How does an antibody grip a surface crowded with positive charge? Our target is a DUF2087 domain-containing protein from Streptomyces, and the site is a patch of loops and helices rich in arginine and lysine. Those side chains are long, flexible and comfortable in water, so a binder has to repay them for any water it displaces.

Here is the target sequence: MSQNTDQPSAAARTHEPSDRTPRGVGDLFSGGRLVAIPRKAARREQLLAHLTETLFAPDREYSEPEVNDALRTVHEDCSALRRYLITSGHLTRTRDGSSYRRATTTR

And here is our starting antibody Fv: VH: QVQLVQSGAEVKKPGASVKVSCKASGYTFTDAAIHWVRQAPGQGLEWMGWILTGDGFTNYAQKVQGRVTMTADTSTSTAYMDLRSLRSDDTAVYYCARDDDEDNEVVWGQGTTVTVSS VL: DIVMTQTPLSLSVTPGQPASISCKSSQSLLDYNDDIDVYWYLQKPGQPPQLLIYEASNRASGVPDRFSGSGSGTDFTLKISRVEAEDVGIYYCMQIGVLPLTFGQGTKVEIK

A model of the two together, with the target as the first chain:
Amino acid sequence: MSQNTDQPSAAARTHEPSDRTPRGVGDLFSGGRLVAIPRKAARREQLLAHLTETLFAPDREYSEPEVNDALRTVHEDCSALRRYLITSGHLTRTRDGSSYRRATTTR
Amino acid sequence: QVQLVQSGAEVKKPGASVKVSCKASGYTFTDAAIHWVRQAPGQGLEWMGWILTGDGFTNYAQKVQGRVTMTADTSTSTAYMDLRSLRSDDTAVYYCARDDDEDNEVVWGQGTTVTVSS
Amino acid sequence: DIVMTQTPLSLSVTPGQPASISCKSSQSLLDYNDDIDVYWYLQKPGQPPQLLIYEASNRASGVPDRFSGSGSGTDFTLKISRVEAEDVGIYYCMQIGVLPLTFGQGTKVEIK
Repeated sequence: MSQNTDQPSAAARTHEPSDRTPRGVGDLFSGGRLVAIPRKAARREQLLAHLTETLFAPDREYSEPEVNDALRTVHEDCSALRRYLITSGHLTRTRDGSSYRRATTTR
Repeated sequence: QVQLVQSGAEVKKPGASVKVSCKASGYTFTDAAIHWVRQAPGQGLEWMGWILTGDGFTNYAQKVQGRVTMTADTSTSTAYMDLRSLRSDDTAVYYCARDDDEDNEVVWGQGTTVTVSS
Repeated sequence: DIVMTQTPLSLSVTPGQPASISCKSSQSLLDYNDDIDVYWYLQKPGQPPQLLIYEASNRASGVPDRFSGSGSGTDFTLKISRVEAEDVGIYYCMQIGVLPLTFGQGTKVEIK
């Protein structure tokens, strides 16, 4: 990303190869939309880490509709992605599902 | 055609570290995950973690979290598993395995025996 | 962690007779595209594991058609229609859908 005139992007460090855009994630997307959710856990984990970094701010809480709205920007089946993000440990939620947040990295 | 060749057997004392190598051939190394699985004598298989060799992304089993580092060297098509602070219950055969999203073959290395004893 | 429970843990089979191995997961293994996230391996003595079945029911390349897999949800089965001497070893189911990846305890198959 050559320029961001509005605000610094925590997700965008241009030209650092170990940065926040893992190799191979781009081939999961067409036109900014996820083509399919990978079936194998290793490839799917790569996707889920990417979505966590790009769609959800650290230290912020989200309602379930807000999580769904974010996920729907990349894939129509937001419920499947949300479930994967919870079961993979990238997001945590309260028992009643009223609040979601990014998990701590201690897992 | 796909082949994973692992480094030779190791004998270590408690508290030491071991680094096992897994050299890949017959496919594009950066296109697939390398998993590490161990098997203690007379026991079942235990998944230790995986590395996506193209970007270095890793995930480790909780039991070895904090003691293991998995790395990949794309210039030599070689994956490494470094296990630190060894205990006697780390005695096992350590396997690497390639799992590719596009084919339905899983190829295993020959195994590396690591013995941890006083 | 998803626990994969195999039964029986040991099986002694007359050559030419069928064998069946059960694997049960502690929670449903989700199948987003109708695929099932279970593999079956055979580990012959002194060898690394070899893949027999991927995605619950598909035979890996070179695996004889006497091996078949079935199941969904929490219950998975590997069947050998006619056990041969070369089929001896330890059979493992493995779930690949949820991290950490986990194996069943293994089922030792012997010829009696």

Residues are numbered sequentially along each chain, with no antibody numbering scheme. All the structures and binding effects here are computed, and none is an experimental measurement. We compare each candidate with the parent sequence, meaning the best design up to that point.

We begin in CDR-L1. Following light-chain N33D, the complex is predicted to be less stable. N33 only grazes the target's I37, and the aspartate version cannot be placed reliably. A charge beside that hydrophobic side chain may be costly, but so faint a contact explains little. We keep the asparagine.

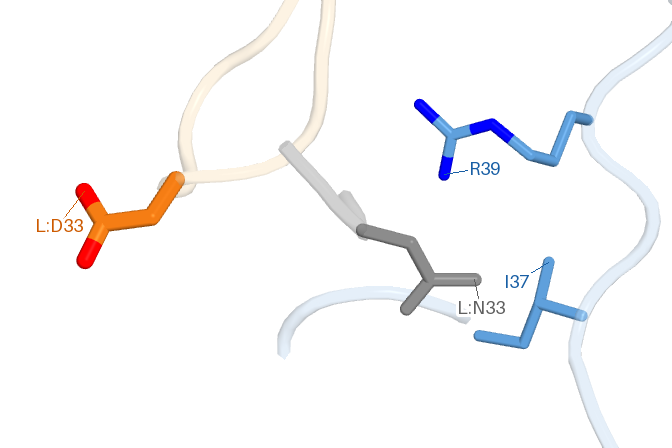
Light-chain N33D is laid onto the earlier pose near target I37 and R39, with the old side chain gray, the new one orange and the target's residues blue. These views use one predicted model apiece and draw its polar contacts as dashes; some don't hold up in repeat predictions, and the text doesn't count them.

Heavy-chain D99T, in CDR-H3, is predicted to render the binder far less potent than the parent sequence. D99 rests against the target's K40 and forms a salt bridge with it. Threonine yields no dependable structure, but it is neutral and branched, so it presumably cannot stand in for the carboxylate.

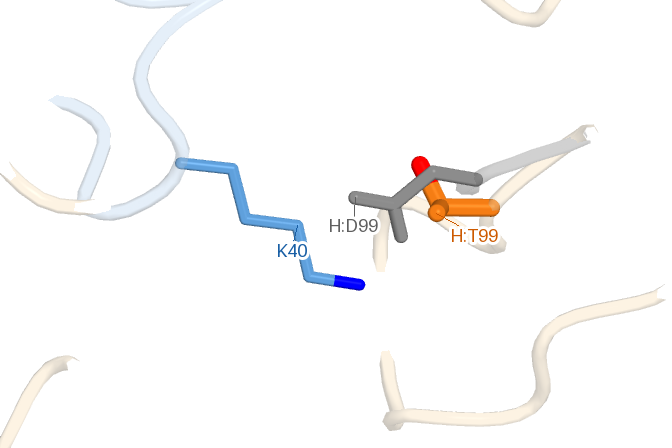
Heavy-chain D99T is laid onto the earlier pose beside target K40.

The predicted affinity conferred by heavy-chain D101W trails that of the parent sequence. D101, also in CDR-H3, lies against the target's K40 and R43. Where the tryptophan would sit is uncertain, though a bulky, neutral ring plausibly suits these basic neighbors less well than an acid does.

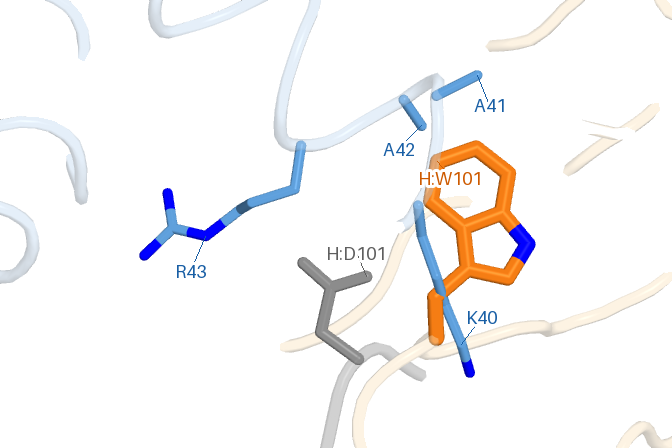
Heavy-chain D101W is laid onto the earlier pose near target K40, A41, A42 and R43.

Following heavy-chain D101E, the modelled complex is more stable. The glutamate keeps the contact with target K40, trades R43 for P38, and hydrogen bonds to the backbone of R39 and K40. One extra methylene apparently brings the same charge within reach of the loop's main chain. This candidate becomes the parent sequence.

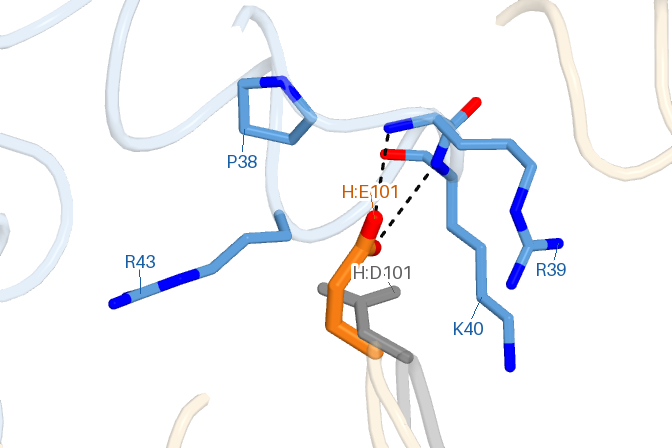
Heavy-chain D101E is shown with target P38, R39, K40 and R43.

Heavy-chain D99N is expected to make the binder much less potent. Asparagine is nearly the shape of aspartate, but it cannot form the salt bridge to target K40, and no clear binding geometry emerges. Since size hardly changes, the likely cause is the loss of the charged carboxylate.

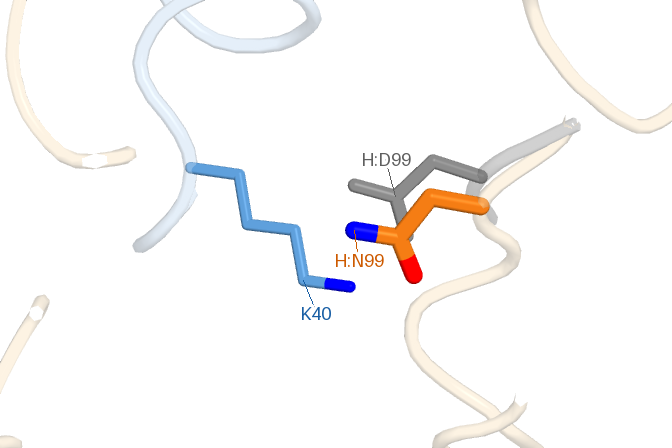
Heavy-chain D99N is laid onto the earlier pose beside target K40.

With heavy-chain D55Y, the computed affinity falls far behind that of the parent sequence. D55, in CDR-H2, hydrogen bonds to Q46 on a target helix. The tyrosine candidate has no trustworthy pose, so we can only infer that it forfeits this bond and that its ring is hard to accommodate.

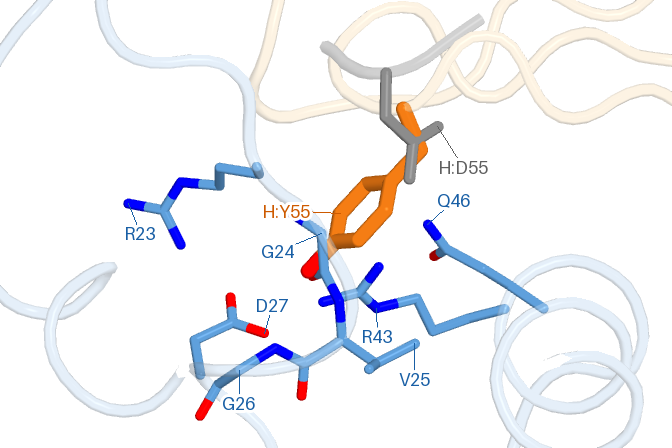
Heavy-chain D55Y is laid onto the earlier pose near target R23 through D27, R43 and Q46.

Following heavy-chain D99E, the complex is predicted to be far more stable. The glutamate still lies against target K40, but in place of the salt bridge it hydrogen bonds to the backbone of A42. That residue is at the start of a helix, where exposed amide groups tend to welcome a carboxylate, and the longer acid may reach them better.

The whole pose shifts too. Heavy-chain W50 gains packing against target A41 and E45, and heavy-chain L52 against A42. Heavy-chain F57 leaves target A49, while light-chain Y39 and I96 let go of target K40. The benefit may therefore extend beyond the new bond. We carry D99E forward alongside D101E.

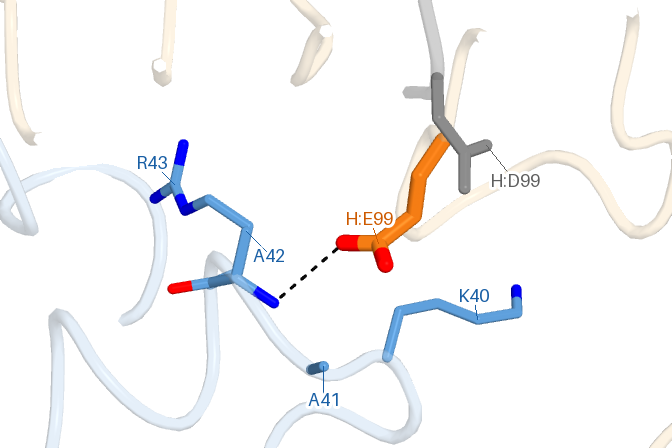
Heavy-chain D99E is shown with target K40, A41, A42 and R43.

Light-chain Y32H is predicted to leave the binder about as potent as the parent sequence. In the current pose, this CDR-L1 tyrosine touches the target's I37, A80 and Y84 and hydrogen bonds to its H75. Histidine retains only the Y84 contact, which suggests that the others add little on balance. With no clear gain, the tyrosine stays.

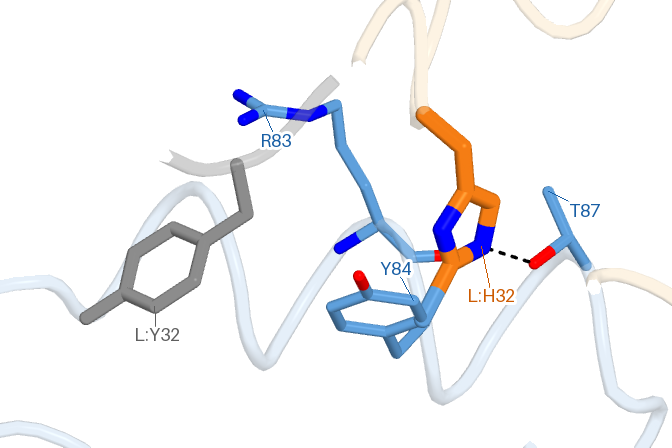
Light-chain Y32H is shown near target R83, Y84 and T87, with the old binder laid onto the new pose.

The modelled affinity conferred by heavy-chain N59Q trails the parent sequence's by a wide margin. N59, in CDR-H2, just brushes the target's E45 and R107, whereas glutamine hydrogen bonds to E45. Elsewhere, however, light-chain Y32 loses target Y84, and light-chain D37 loses its salt bridge to target R44. The local bond seems to cost more across the interface than it earns.

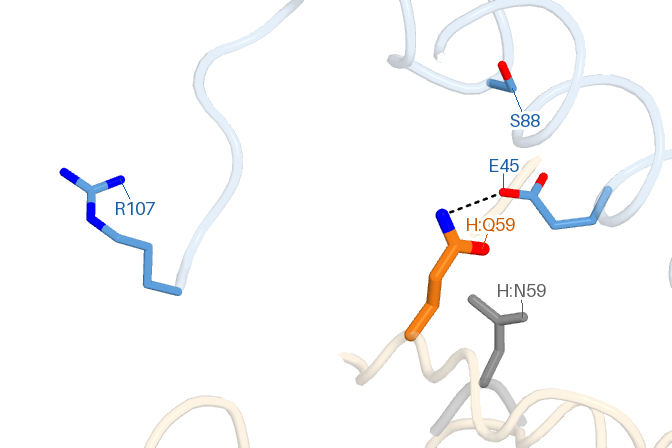
Heavy-chain N59Q is shown with target E45, S88 and R107.

Following heavy-chain F57N, the computed complex is less stable. This CDR-H2 phenylalanine covers the target's E45 and Q46, while the smaller, polar asparagine makes no lasting contact. Even polar side chains have carbon stems for a ring to lean on. Heavy-chain D31 gains a salt bridge to target R23, but that apparently does not make up for the lost packing.

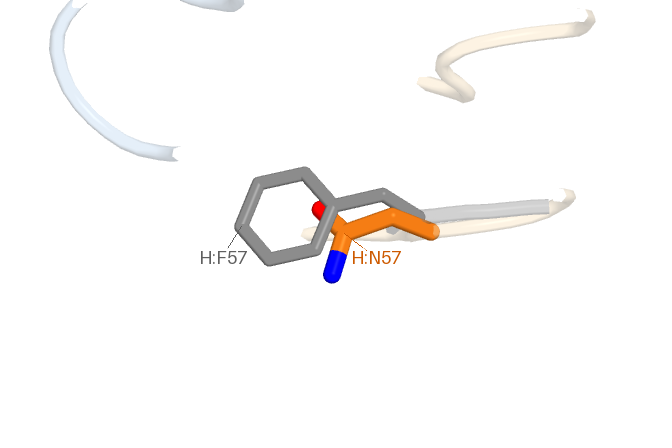
Heavy-chain F57N is shown with the old binder laid onto the new pose and no target residue close enough to draw.

Heavy-chain W50R is expected to render the binder far less potent. W50, in CDR-H2, sits against the target's A41, A42 and E45, and with arginine the pose is unresolved. Although E45 could offer a partner, we are putting a positive charge against alanines on an already basic surface, which is probably a poor trade.

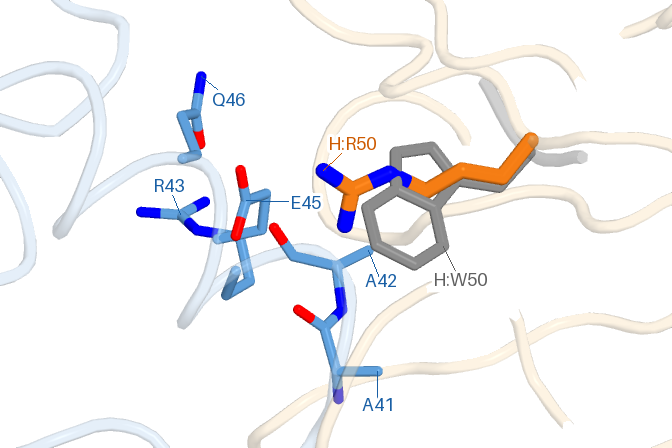
Heavy-chain W50R is laid onto the earlier pose near target A41, A42, R43, E45 and Q46.

With light-chain L99Y, the predicted affinity is far below that of the parent sequence. This CDR-L3 leucine nestles against the target's E45. A longer, rigid tyrosine may not fit there, although without a reliable structure crowding remains a guess. The leucine stays.

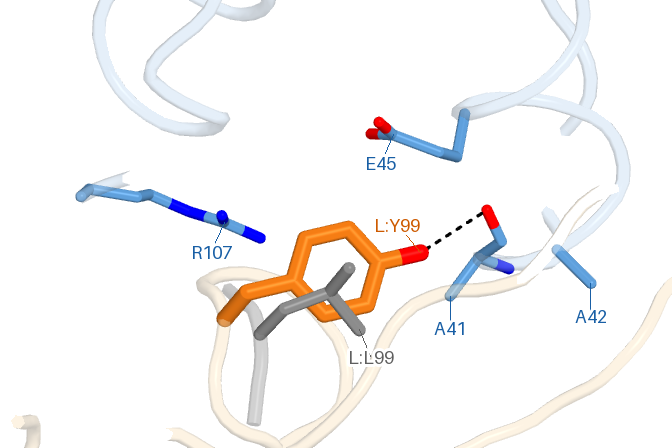
Light-chain L99Y is shown with target A41, A42, E45 and R107.

Following heavy-chain D55L, the complex is predicted to be less stable. Leucine gives up the hydrogen bond to target Q46 and touches P22 instead. Heavy-chain D31 and D100 pick up target R23, but heavy-chain E101 and light-chain D35 lose packing against target R39, as does light-chain Y32 against target Y84. Together with the tyrosine result, this suggests that position 55 prefers a small, polar partner for Q46.

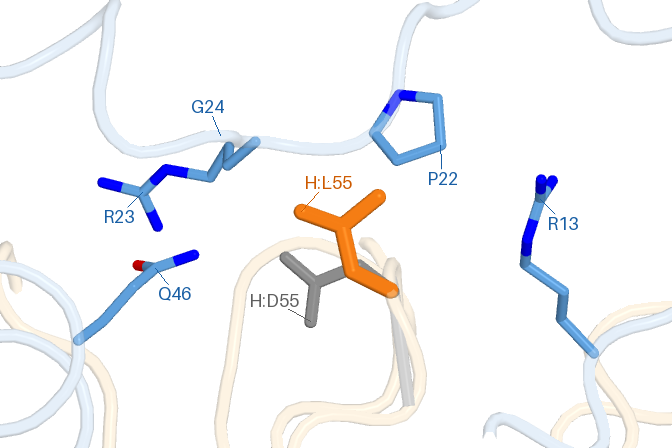
Heavy-chain D55L is shown near target R13, P22, R23, G24 and Q46, with the old binder laid onto the new pose.

Heavy-chain E101W is predicted to make the binder less potent. E101 runs along the target's P38, R39 and K40, bonding to the loop's backbone. Tryptophan lies against target A42 and R43 instead, and the pose moves. Heavy-chain F57 gains target A49, but heavy-chain L52 loses R43 and heavy-chain N104 loses its hydrogen bond to K40. The new packing seems a poor substitute for those polar bonds.

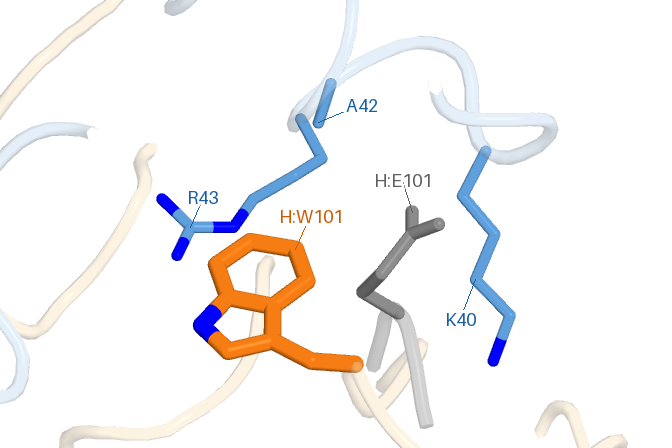
Heavy-chain E101W is shown near target K40, A42 and R43, with the old binder laid onto the new pose.

The computed affinity conferred by heavy-chain E101F falls far short of the parent sequence's. Phenylalanine also abandons the loop, settling on target A42, R43 and Q46 in a shifted pose. Heavy-chain L52, N59 and E99 find new contacts, but L52 loses target R43, and heavy-chain D55 and F57 both lose target Q46. Disturbing Q46 as well as the loop may explain the larger penalty. We keep the glutamate.

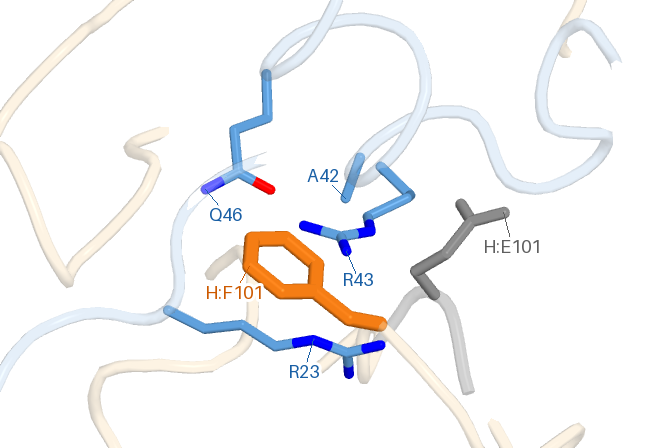
Heavy-chain E101F is shown near target R23, A42, R43 and Q46, with the old binder laid onto the new pose.

Following heavy-chain W50F, the modelled complex is more stable. The smaller ring releases target A41 but holds A42 and E45. On the heavy chain, D31 gains a salt bridge to target R23, D55 reaches target G24 and F57 reaches target A49, although the backbone of E101 loses a hydrogen bond to target K40. Trimming the ring may let its neighbors settle closer. This mutation joins the parent sequence.

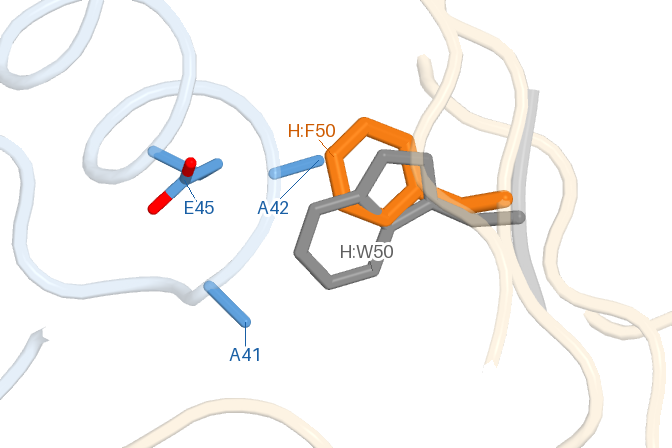
Heavy-chain W50F is shown with target A41, A42 and E45.

Heavy-chain F50V is expected to leave the binder less potent. Valine touches target A42 but no longer reaches E45. Heavy-chain E101 recovers its backbone bond and light-chain L99 gains target A41, yet heavy-chain F57 loses target A49, and heavy-chain E99 loses packing against target A41 and A42. Valine is probably too small to support this arrangement.

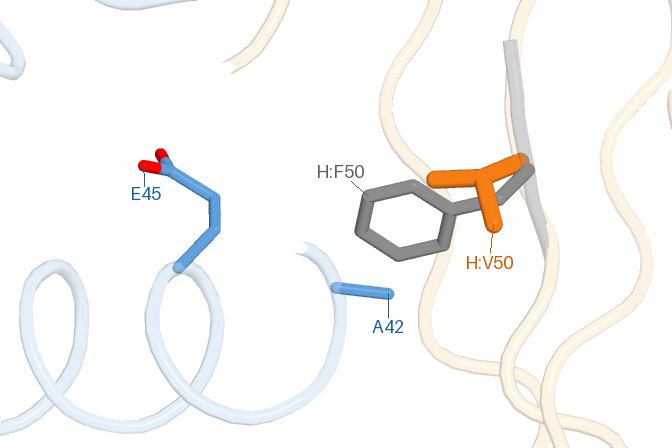
Heavy-chain F50V is shown with target A42 and E45.

The predicted affinity conferred by heavy-chain F50Y trails that of the parent sequence. Tyrosine stays against target A42 and hydrogen bonds to its backbone, but drops the E45 contact. Heavy-chain E99 loses its packing and backbone bond to target A41, and light-chain D37 loses its salt bridge to target R44. The added hydroxyl may compete with E99 for the start of the helix, and we keep the phenylalanine.

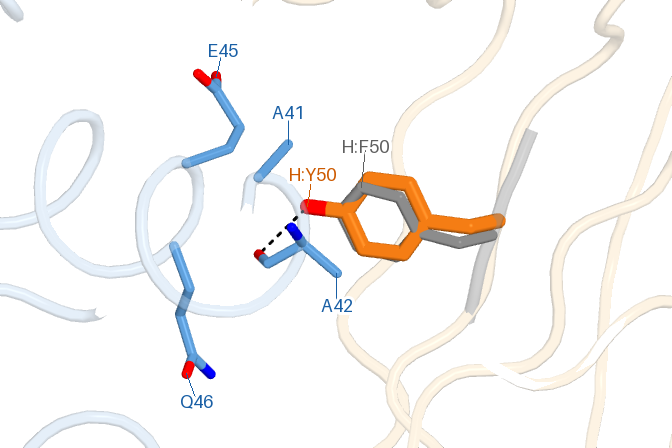
Heavy-chain F50Y is shown with target A41, A42, E45 and Q46.

The best design in this series is therefore heavy-chain W50F/D99E/D101E, with the light chain unchanged. It is predicted to bind far better than the start, and its interface is modelled with confidence.

Here is its sequence: VH: QVQLVQSGAEVKKPGASVKVSCKASGYTFTDAAIHWVRQAPGQGLEWMGFILTGDGFTNYAQKVQGRVTMTADTSTSTAYMDLRSLRSDDTAVYYCAREDEEDNEVVWGQGTTVTVSS VL: DIVMTQTPLSLSVTPGQPASISCKSSQSLLDYNDDIDVYWYLQKPGQPPQLLIYEASNRASGVPDRFSGSGSGTDFTLKISRVEAEDVGIYYCMQIGVLPLTFGQGTKVEIK

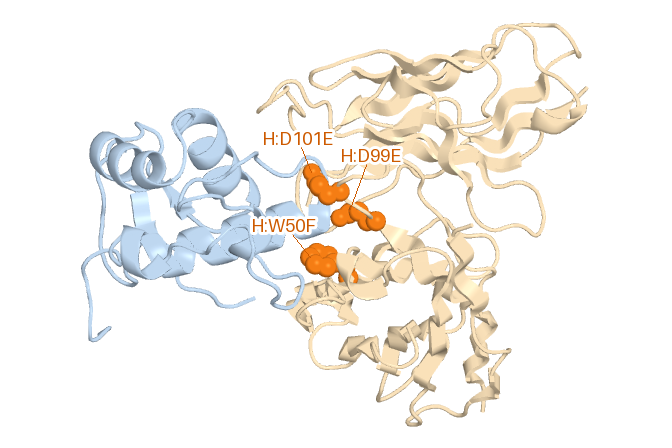
The whole final complex shows the target in pale blue and the binder in pale orange, with the side chains changed by heavy-chain W50F/D99E/D101E as orange spheres.

So what does this target want? The predictions favor acids long enough to reach its backbone where a basic loop turns into a helix. That means glutamate at heavy-chain 101 for target R39 and K40, and glutamate at heavy-chain 99 for target A41 and A42. Along the helix, they favor phenylalanine at heavy-chain 50 and 57, aspartate at heavy-chain 55 for target Q46, and leucine at light-chain 99. Asparagine is preferred to the alternatives tried at heavy-chain 59 and light-chain 33, while light-chain 32 accepts tyrosine or histidine. Around this core, heavy-chain D31 and light-chain D35, D37 and E55 pair with target arginines, though no mutation tests them directly.

On the heavy chain, the predictions argue against neutralizing position 99, putting rings at 101, putting hydrophobic bulk at 55, or removing the rings at 50 and 57. They also disfavor tyrosine at light-chain 99. And they caution against judging a mutation by its own new hydrogen bond, since glutamine at heavy-chain 59 and tyrosine at heavy-chain 50 each make one while contacts elsewhere come apart.